# Substitutions in an antibody Fv against a RelE/ParE family toxin

The target was a type II toxin-antitoxin system RelE/ParE family toxin from Actinomycetes.

Target sequence: MVWKIEYSPRVVKAFKKDLDHEIVRRMVAKLEEAAALDDPTEMAKPMQGGLKGLWSYRIAGGYRVIADVQPDRLVILAVDAGPRRSVYER

Starting Fv, numbered sequentially along its heavy (H:) and light (L:) chains: VH: QVQLQESGAGLVKPSETLSLTCGVAGGSISSYYWSWIRQPPGKGLEWIGEIDYDGFTNYNPSLKSRVTISVDTSKSQFSLKLSSVTAADTAVYYCARILEGKRGIILFDYWGQGTLVTVSS VL: DIQMTQSPSILSASVGDRVTITCRASQSVNGEVAWYQQKPGKAPTLVIYDYKNLHSGVPSRFSGTESGTEFTLTISSLQPDDFATYYCQQTDQYPFTFGQGTKLEIK

Predicted starting complex, target first:
Amino acid sequence: MVWKIEYSPRVVKAFKKDLDHEIVRRMVAKLEEAAALDDPTEMAKPMQGGLKGLWSYRIAGGYRVIADVQPDRLVILAVDAGPRRSVYER
Amino acid sequence: QVQLQESGAGLVKPSETLSLTCGVAGGSISSYYWSWIRQPPGKGLEWIGEIDYDGFTNYNPSLKSRVTISVDTSKSQFSLKLSSVTAADTAVYYCARILEGKRGIILFDYWGQGTLVTVSS
Amino acid sequence: DIQMTQSPSILSASVGDRVTITCRASQSVNGEVAWYQQKPGKAPTLVIYDYKNLHSGVPSRFSGTESGTEFTLTISSLQPDDFATYYCQQTDQYPFTFGQGTKLEIK
Repeated sequence: MVWKIEYSPRVVKAFKKDLDHEIVRRMVAKLEEAAALDDPTEMAKPMQGGLKGLWSYRIAGGYRVIADVQPDRLVILAVDAGPRRSVYER
Repeated sequence: QVQLQESGAGLVKPSETLSLTCGVAGGSISSYYWSWIRQPPGKGLEWIGEIDYDGFTNYNPSLKSRVTISVDTSKSQFSLKLSSVTAADTAVYYCARILEGKRGIILFDYWGQGTLVTVSS
Repeated sequence: DIQMTQSPSILSASVGDRVTITCRASQSVNGEVAWYQQKPGKAPTLVIYDYKNLHSGVPSRFSGTESGTEFTLTISSLQPDDFATYYCQQTDQYPFTFGQGTKLEIK
């Protein structure tokens, strides 16, 4: 399978303005590693409550990337990224 | 199969720097995080920090101003330096491997045997 | 920092007893709690990770549960090897923090 990674405007803004470049590099690398799997969610935890259906990827330093993993399109859509507290409060 | 061993001076004078090395045998140092944890005699455990093989570190904020963790992949070793020590830094120091498993779950799956460091005049 | 509060601090029990040790997180840790066993003079050894999963080689008499921010370690029938100090740890957020410990003693 060939998974593609897409980044929402919210995540693109966070990458450019809010997050240290080393953290962004690790976020991108994590998603690329996930995209190389037949099932990208093997590397993530399912979200609960109002974020049910989304997936959380752990990034060193206390950060998370939240993704909408779409098997019908073979797309991993990063919908949020930041410190754990900020992404889980939404 | 993976074995961790702490080494370094067991006695350190106040205001000096505590320095320990952890040797890693029976496995690759790459693809893991490496951590230091300490335990004052008769007390509980405190996470000091971690490093990966690229040198990216995360430190306990309570110690961040005094702690440096480093890695030498060519020697399969990582180290701890804790500066300006006092009697409160007397503890057994453990090194440990951190594995990020499926679903991003964190495991401290291998620990060294620990080494006592006493801070005394 | 997330505080992990264990109870009781000391638990006296006999071989064959069922015991439960509790650990409460000061905020949500998304089930990312590990339990360790430590015997005198030895390093901690992992018993349970991600609140419910037994580490390799751990006997099935050990189990873990979650209810909100409250986590339990249960030993269904104590064996002599089980008398030790037990620590919980959260691994959801830095700094990774441990409970203060529960010493499980022979009655």

All structures and effects on binding were computed rather than measured, reflecting a prediction model's judgment of each interface.

## R to E at position H:103

Computed binding went down sharply. In CDR-H3, H:R103 had rested against target A44 and made a backbone-to-backbone hydrogen bond with target E42. The mutant could not be placed reliably, but a negative charge so near E42 may have been repelled.

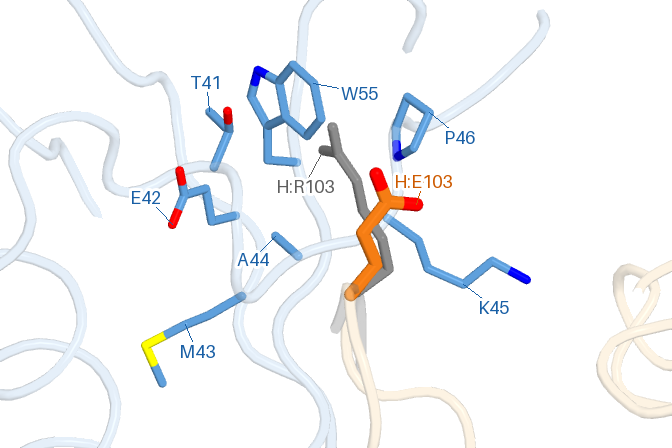
R to E at position H:103, laid onto the earlier pose near target E42 and A44, with the old side chain gray, the new one orange and target residues blue. Only one of the repeated predictions is pictured each time, with dashes for its possible hydrogen bonds; some don't hold up in repeat predictions, and the text doesn't count them.

## D to E at position L:92

Predicted affinity was lower. L:D92, in CDR-L3, had formed salt bridges with target R64 and R84, plus a backbone hydrogen bond to R64. The new contacts were uncertain. Since glutamate keeps the charge but adds a methylene, the loss suggested that reach mattered between these arginines.

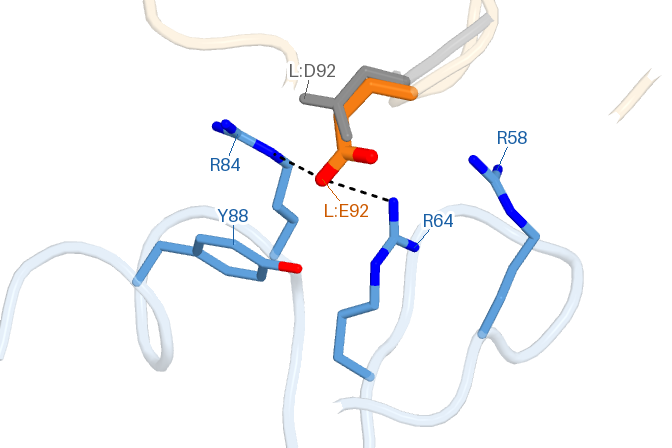
D to E at position L:92, with target R58, R64, R84 and Y88.

## I to L at position H:106

This mutant was predicted to bind more tightly and became the running best. Both side chains packed against target R58 from CDR-H3, so the contacts alone did not explain the gain. Leucine branches farther from the backbone and may have fitted the arginine more comfortably.

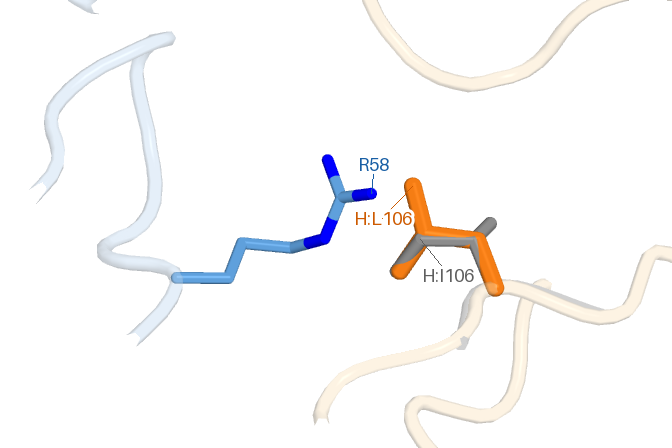
I to L at position H:106, beside target R58.

## F to I at position H:56

Computed binding hardly moved, and phenylalanine stayed. The CDR-H2 ring had lain against target I23, R26 and A60, whereas isoleucine reached only R26. A smaller hydrophobic group apparently sufficed.

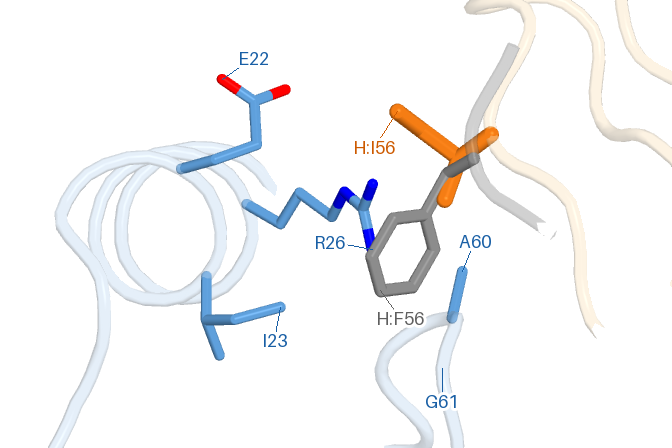
F to I at position H:56, with target I23, R26 and A60.

## N to I at position H:58

Predicted affinity was far lower. H:N58, in CDR-H2, had only grazed target G61, and the mutant had no dependable pose. So faint a contact did not explain the loss, though a branched, nonpolar group may have fitted poorly at this edge of the interface.

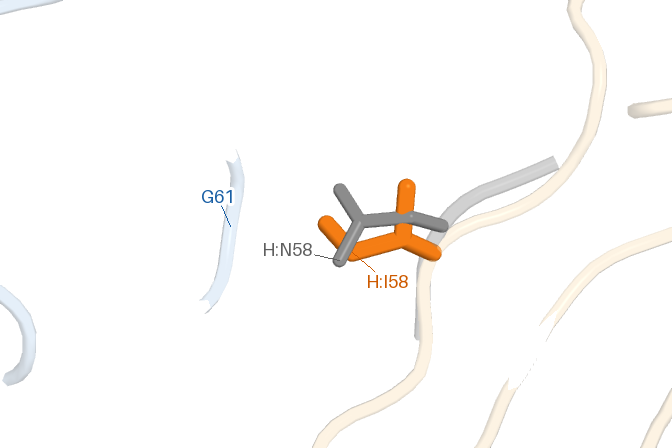
N to I at position H:58, near target G61.

## Y to F at position H:33 and G to N at position H:104

The double mutant was predicted to bind much more weakly. H:Y33, in CDR-H1, had leaned on target A60, while the backbone of H:G104, in CDR-H3, had hydrogen-bonded to target R58. The new arrangement was unresolved. Losing the tyrosine hydroxyl or adding bulk at the glycine could each have been responsible.

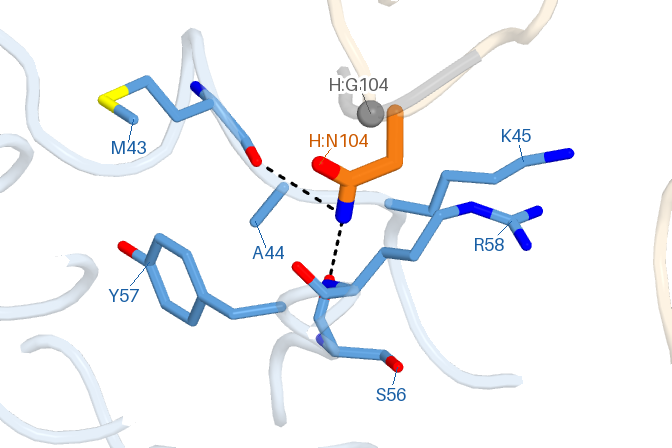
G to N at position H:104, with target M43, A44, Y57 and R58.

## N to S at position H:58

Computed binding went up, and H:S58 joined H:L106 in the running best. Like asparagine, serine merely brushed target G61, so no new contact accounted for the gain. Taken with the isoleucine result, this suggested a preference for a small polar side chain.

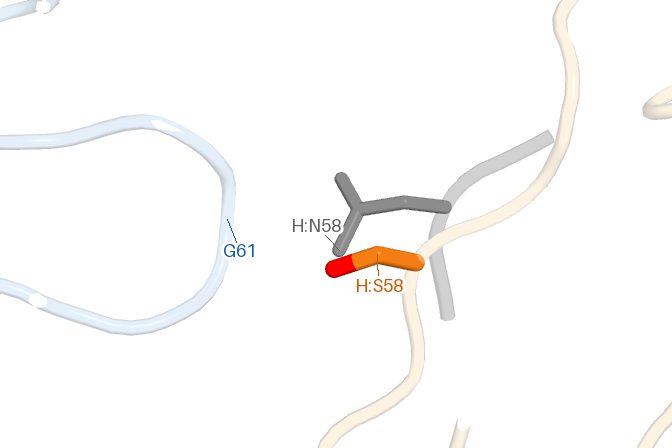
N to S at position H:58, near target G61.

## D to Y at position L:92 and Q to N at position L:93

Predicted affinity was much lower for this pair. L:D92 had paired with target R64 and R84, and L:Q93 had packed against R84. No trustworthy pose emerged. Bulky, neutral tyrosine cannot form salt bridges, making it the likelier cause, although the shortening at L:93 was not tested separately.

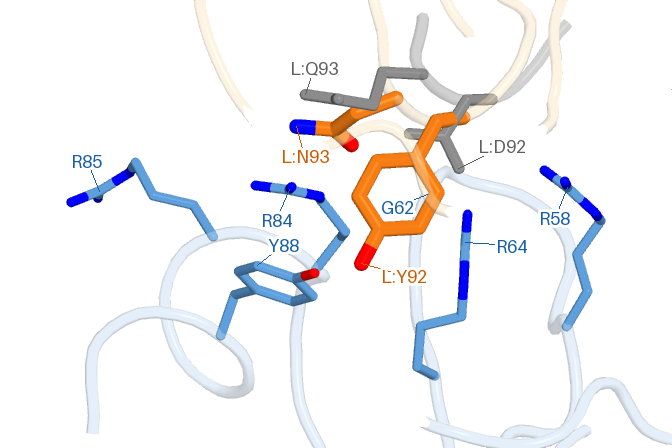
D to Y at position L:92 and Q to N at position L:93, with target R58, R64 and R84.

## Q to D at position L:93

Computed binding stayed about level, leaving the running best unchanged. Aspartate lay against target R84 as glutamine had, and L:S28 gained a backbone hydrogen bond to that arginine. The added charge formed no salt bridge, perhaps explaining why it brought no clear benefit.

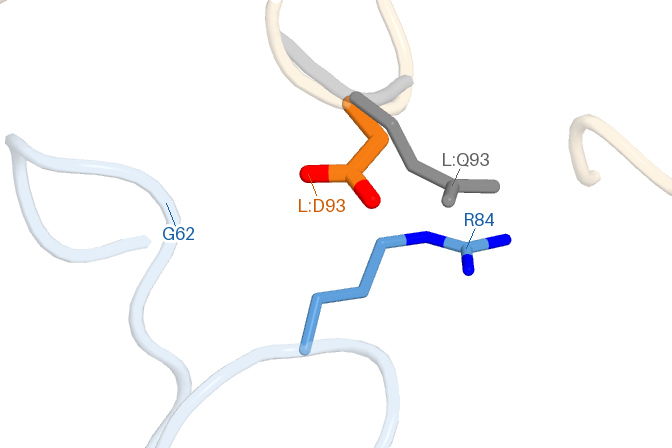
Q to D at position L:93, with target G62 and R84.

## Y to H at position H:33

The mutant was predicted to bind about as tightly as the running best and was not kept. The smaller ring scarcely reached target A60, where tyrosine had packed, and L:Y94 lost its hydrogen bond to the backbone of target G61. Neither contact therefore seemed essential.

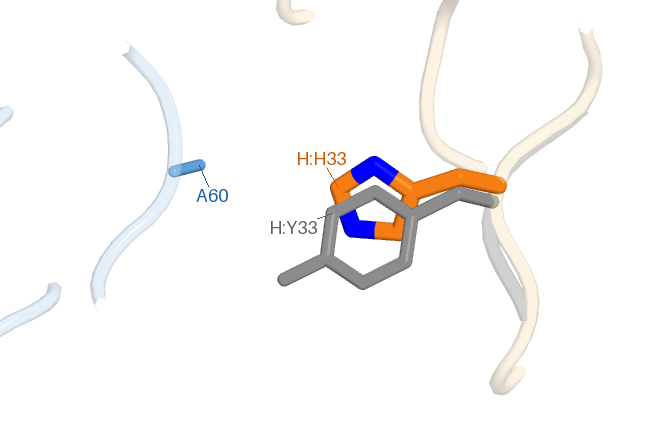
Y to H at position H:33, beside target A60.

## F to D at position H:56 and G to D at position H:104

Together these substitutions sent computed binding steeply down. In the running best, H:F56 covered target E22, I23, R26, A60 and G61, and the H:G104 backbone bonded to target R58. The mutant's placement was uncertain. A carboxylate may have been unwelcome near target E22 and I23, or the new side chain at H:104 may have crowded CDR-H3.

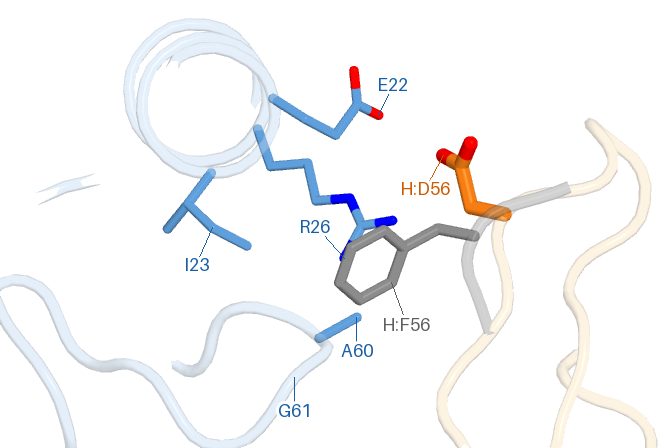
F to D at position H:56, with target E22, I23, R26, A60 and G61.

## Y to L at position H:33 and T to A at position L:91

Much weaker binding was predicted. H:Y33 had contacted target A60, and the L:T91 backbone had hydrogen-bonded to target R58; no reliable model showed what replaced these contacts. Alanine retains that backbone, so any harm from it was probably indirect, through the shape of CDR-L3. Loss of the aromatic ring at H:33 was also a plausible cause.

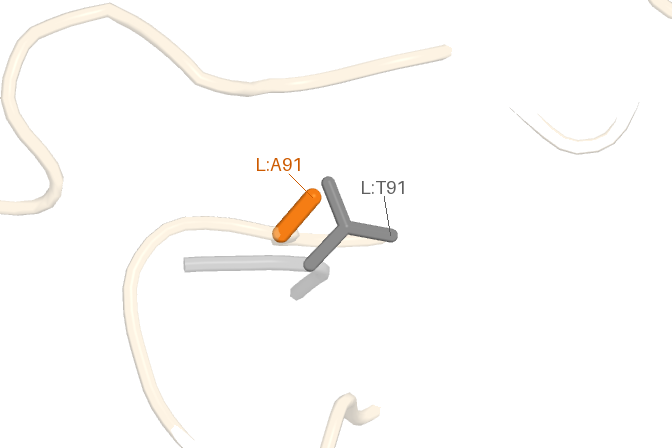
T to A at position L:91, with no target residue close enough to be drawn.

## G to Q at position H:104 and L to I at position H:106

Predicted affinity fell far below that of the running best. Where glycine had bonded to target R58, glutamine hydrogen-bonded to the backbones of target M43 and R58 and packed against A44, Y57 and R58. H:I106 still touched target R58. However, H:R103 traded target A44 for W55, H:Y33 lost target A60, and H:I105 lost target K45.

Glutamine may thus have won its contacts by displacing its neighbors. Undoing the favorable leucine substitution probably contributed too.

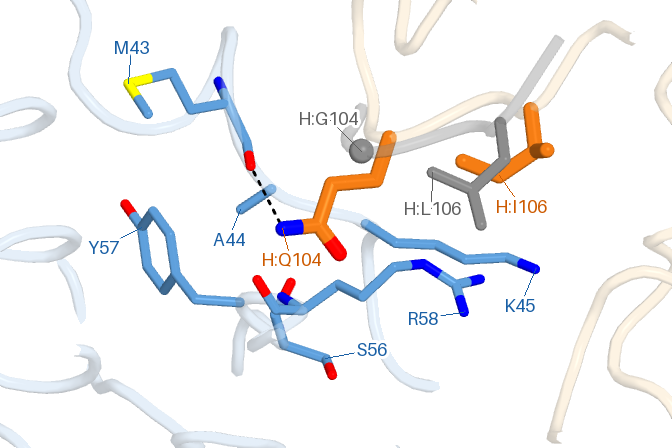
G to Q at position H:104 and L to I at position H:106, with target M43, A44, Y57 and R58.

## R to H at position H:103

Computed binding was essentially unchanged, so arginine remained. Histidine preserved the backbone bond with target E42 and the packing against A44, while adding packing against E42 and hydrogen bonds to the backbones of target T41 and A44. A positive charge thus seemed dispensable here, even though glutamate had been poorly tolerated.

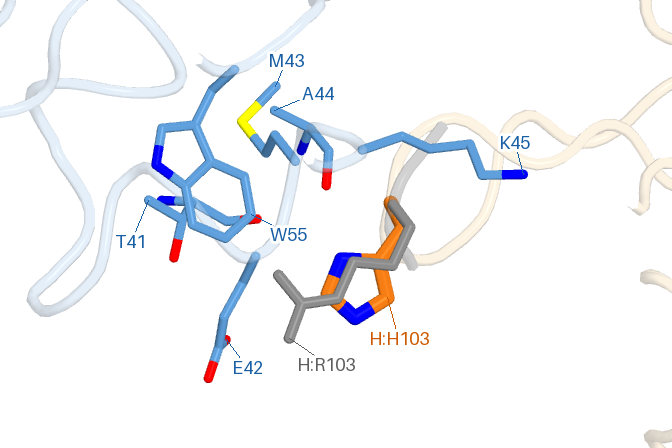
R to H at position H:103, with target T41, E42 and A44.

## Q to D at position L:93 and Y to Q at position L:94

Predicted affinity was higher, and both substitutions entered the running best. L:D93 stayed against target R84. L:Q94 kept tyrosine's packing against target G61 and G62 but lacked its hydrogen bond to G61. Elsewhere, L:D92 gained a backbone hydrogen bond to target R58, and H:I105 lost contact with target K45.

Because L:D93 alone had made little difference, the gain pointed to L:Q94 or to the combination, perhaps by letting CDR-L3 settle closer to target R58.

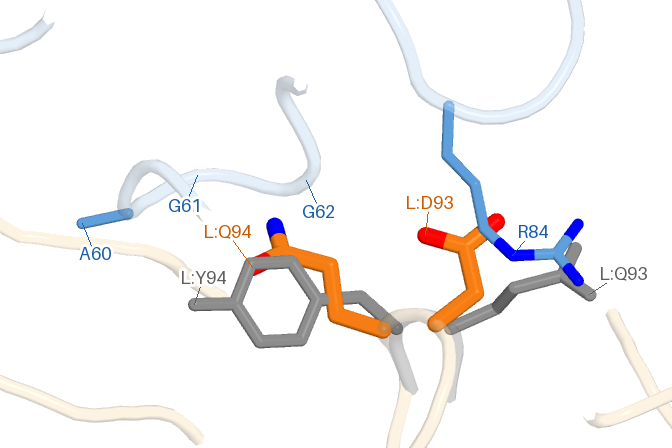
Q to D at position L:93 and Y to Q at position L:94, with target G61, G62 and R84.

## The final design

The overall best carried H:S58, H:L106, L:D93 and L:Q94 and was predicted to bind far more tightly than the starting Fv.

Final sequence: VH: QVQLQESGAGLVKPSETLSLTCGVAGGSISSYYWSWIRQPPGKGLEWIGEIDYDGFTSYNPSLKSRVTISVDTSKSQFSLKLSSVTAADTAVYYCARILEGKRGILLFDYWGQGTLVTVSS VL: DIQMTQSPSILSASVGDRVTITCRASQSVNGEVAWYQQKPGKAPTLVIYDYKNLHSGVPSRFSGTESGTEFTLTISSLQPDDFATYYCQQTDDQPFTFGQGTKLEIK

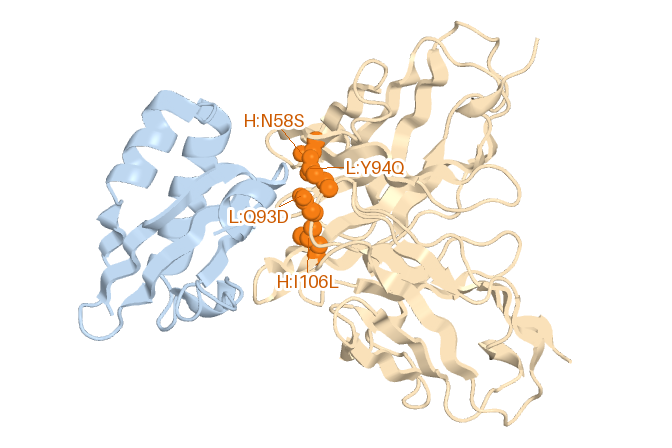
The whole final complex, with the target pale blue, the binder pale orange and side chains that differ from the start as orange spheres.

## What this target wanted from a binder

The predictions favored acidic side chains facing the target's basic residues. L:D92 bridged target R64 and R84, where glutamate was a poorer substitute. H:D52 and H:D54 paired with target R26, H:E100 with target K30, L:E32 with target K45 and R58, and L:D50 with target K45, though these were never varied.

Around target R58, the favored arrangement combined leucine at H:106 with backbone bonds from H:G104, L:T91 and L:D92. The predictions also preferred small, polar serine at H:58 and the pairing of L:D93 with L:Q94. They tolerated tyrosine or histidine at H:33, phenylalanine or isoleucine at H:56, and arginine or histidine at H:103.

They disfavored glutamate at H:103, isoleucine at H:58 and both mutants lacking L:D92. Every mutant replacing H:G104 also had much lower predicted affinity, although each carried a second substitution. Extra contacts alone did not reliably raise computed binding.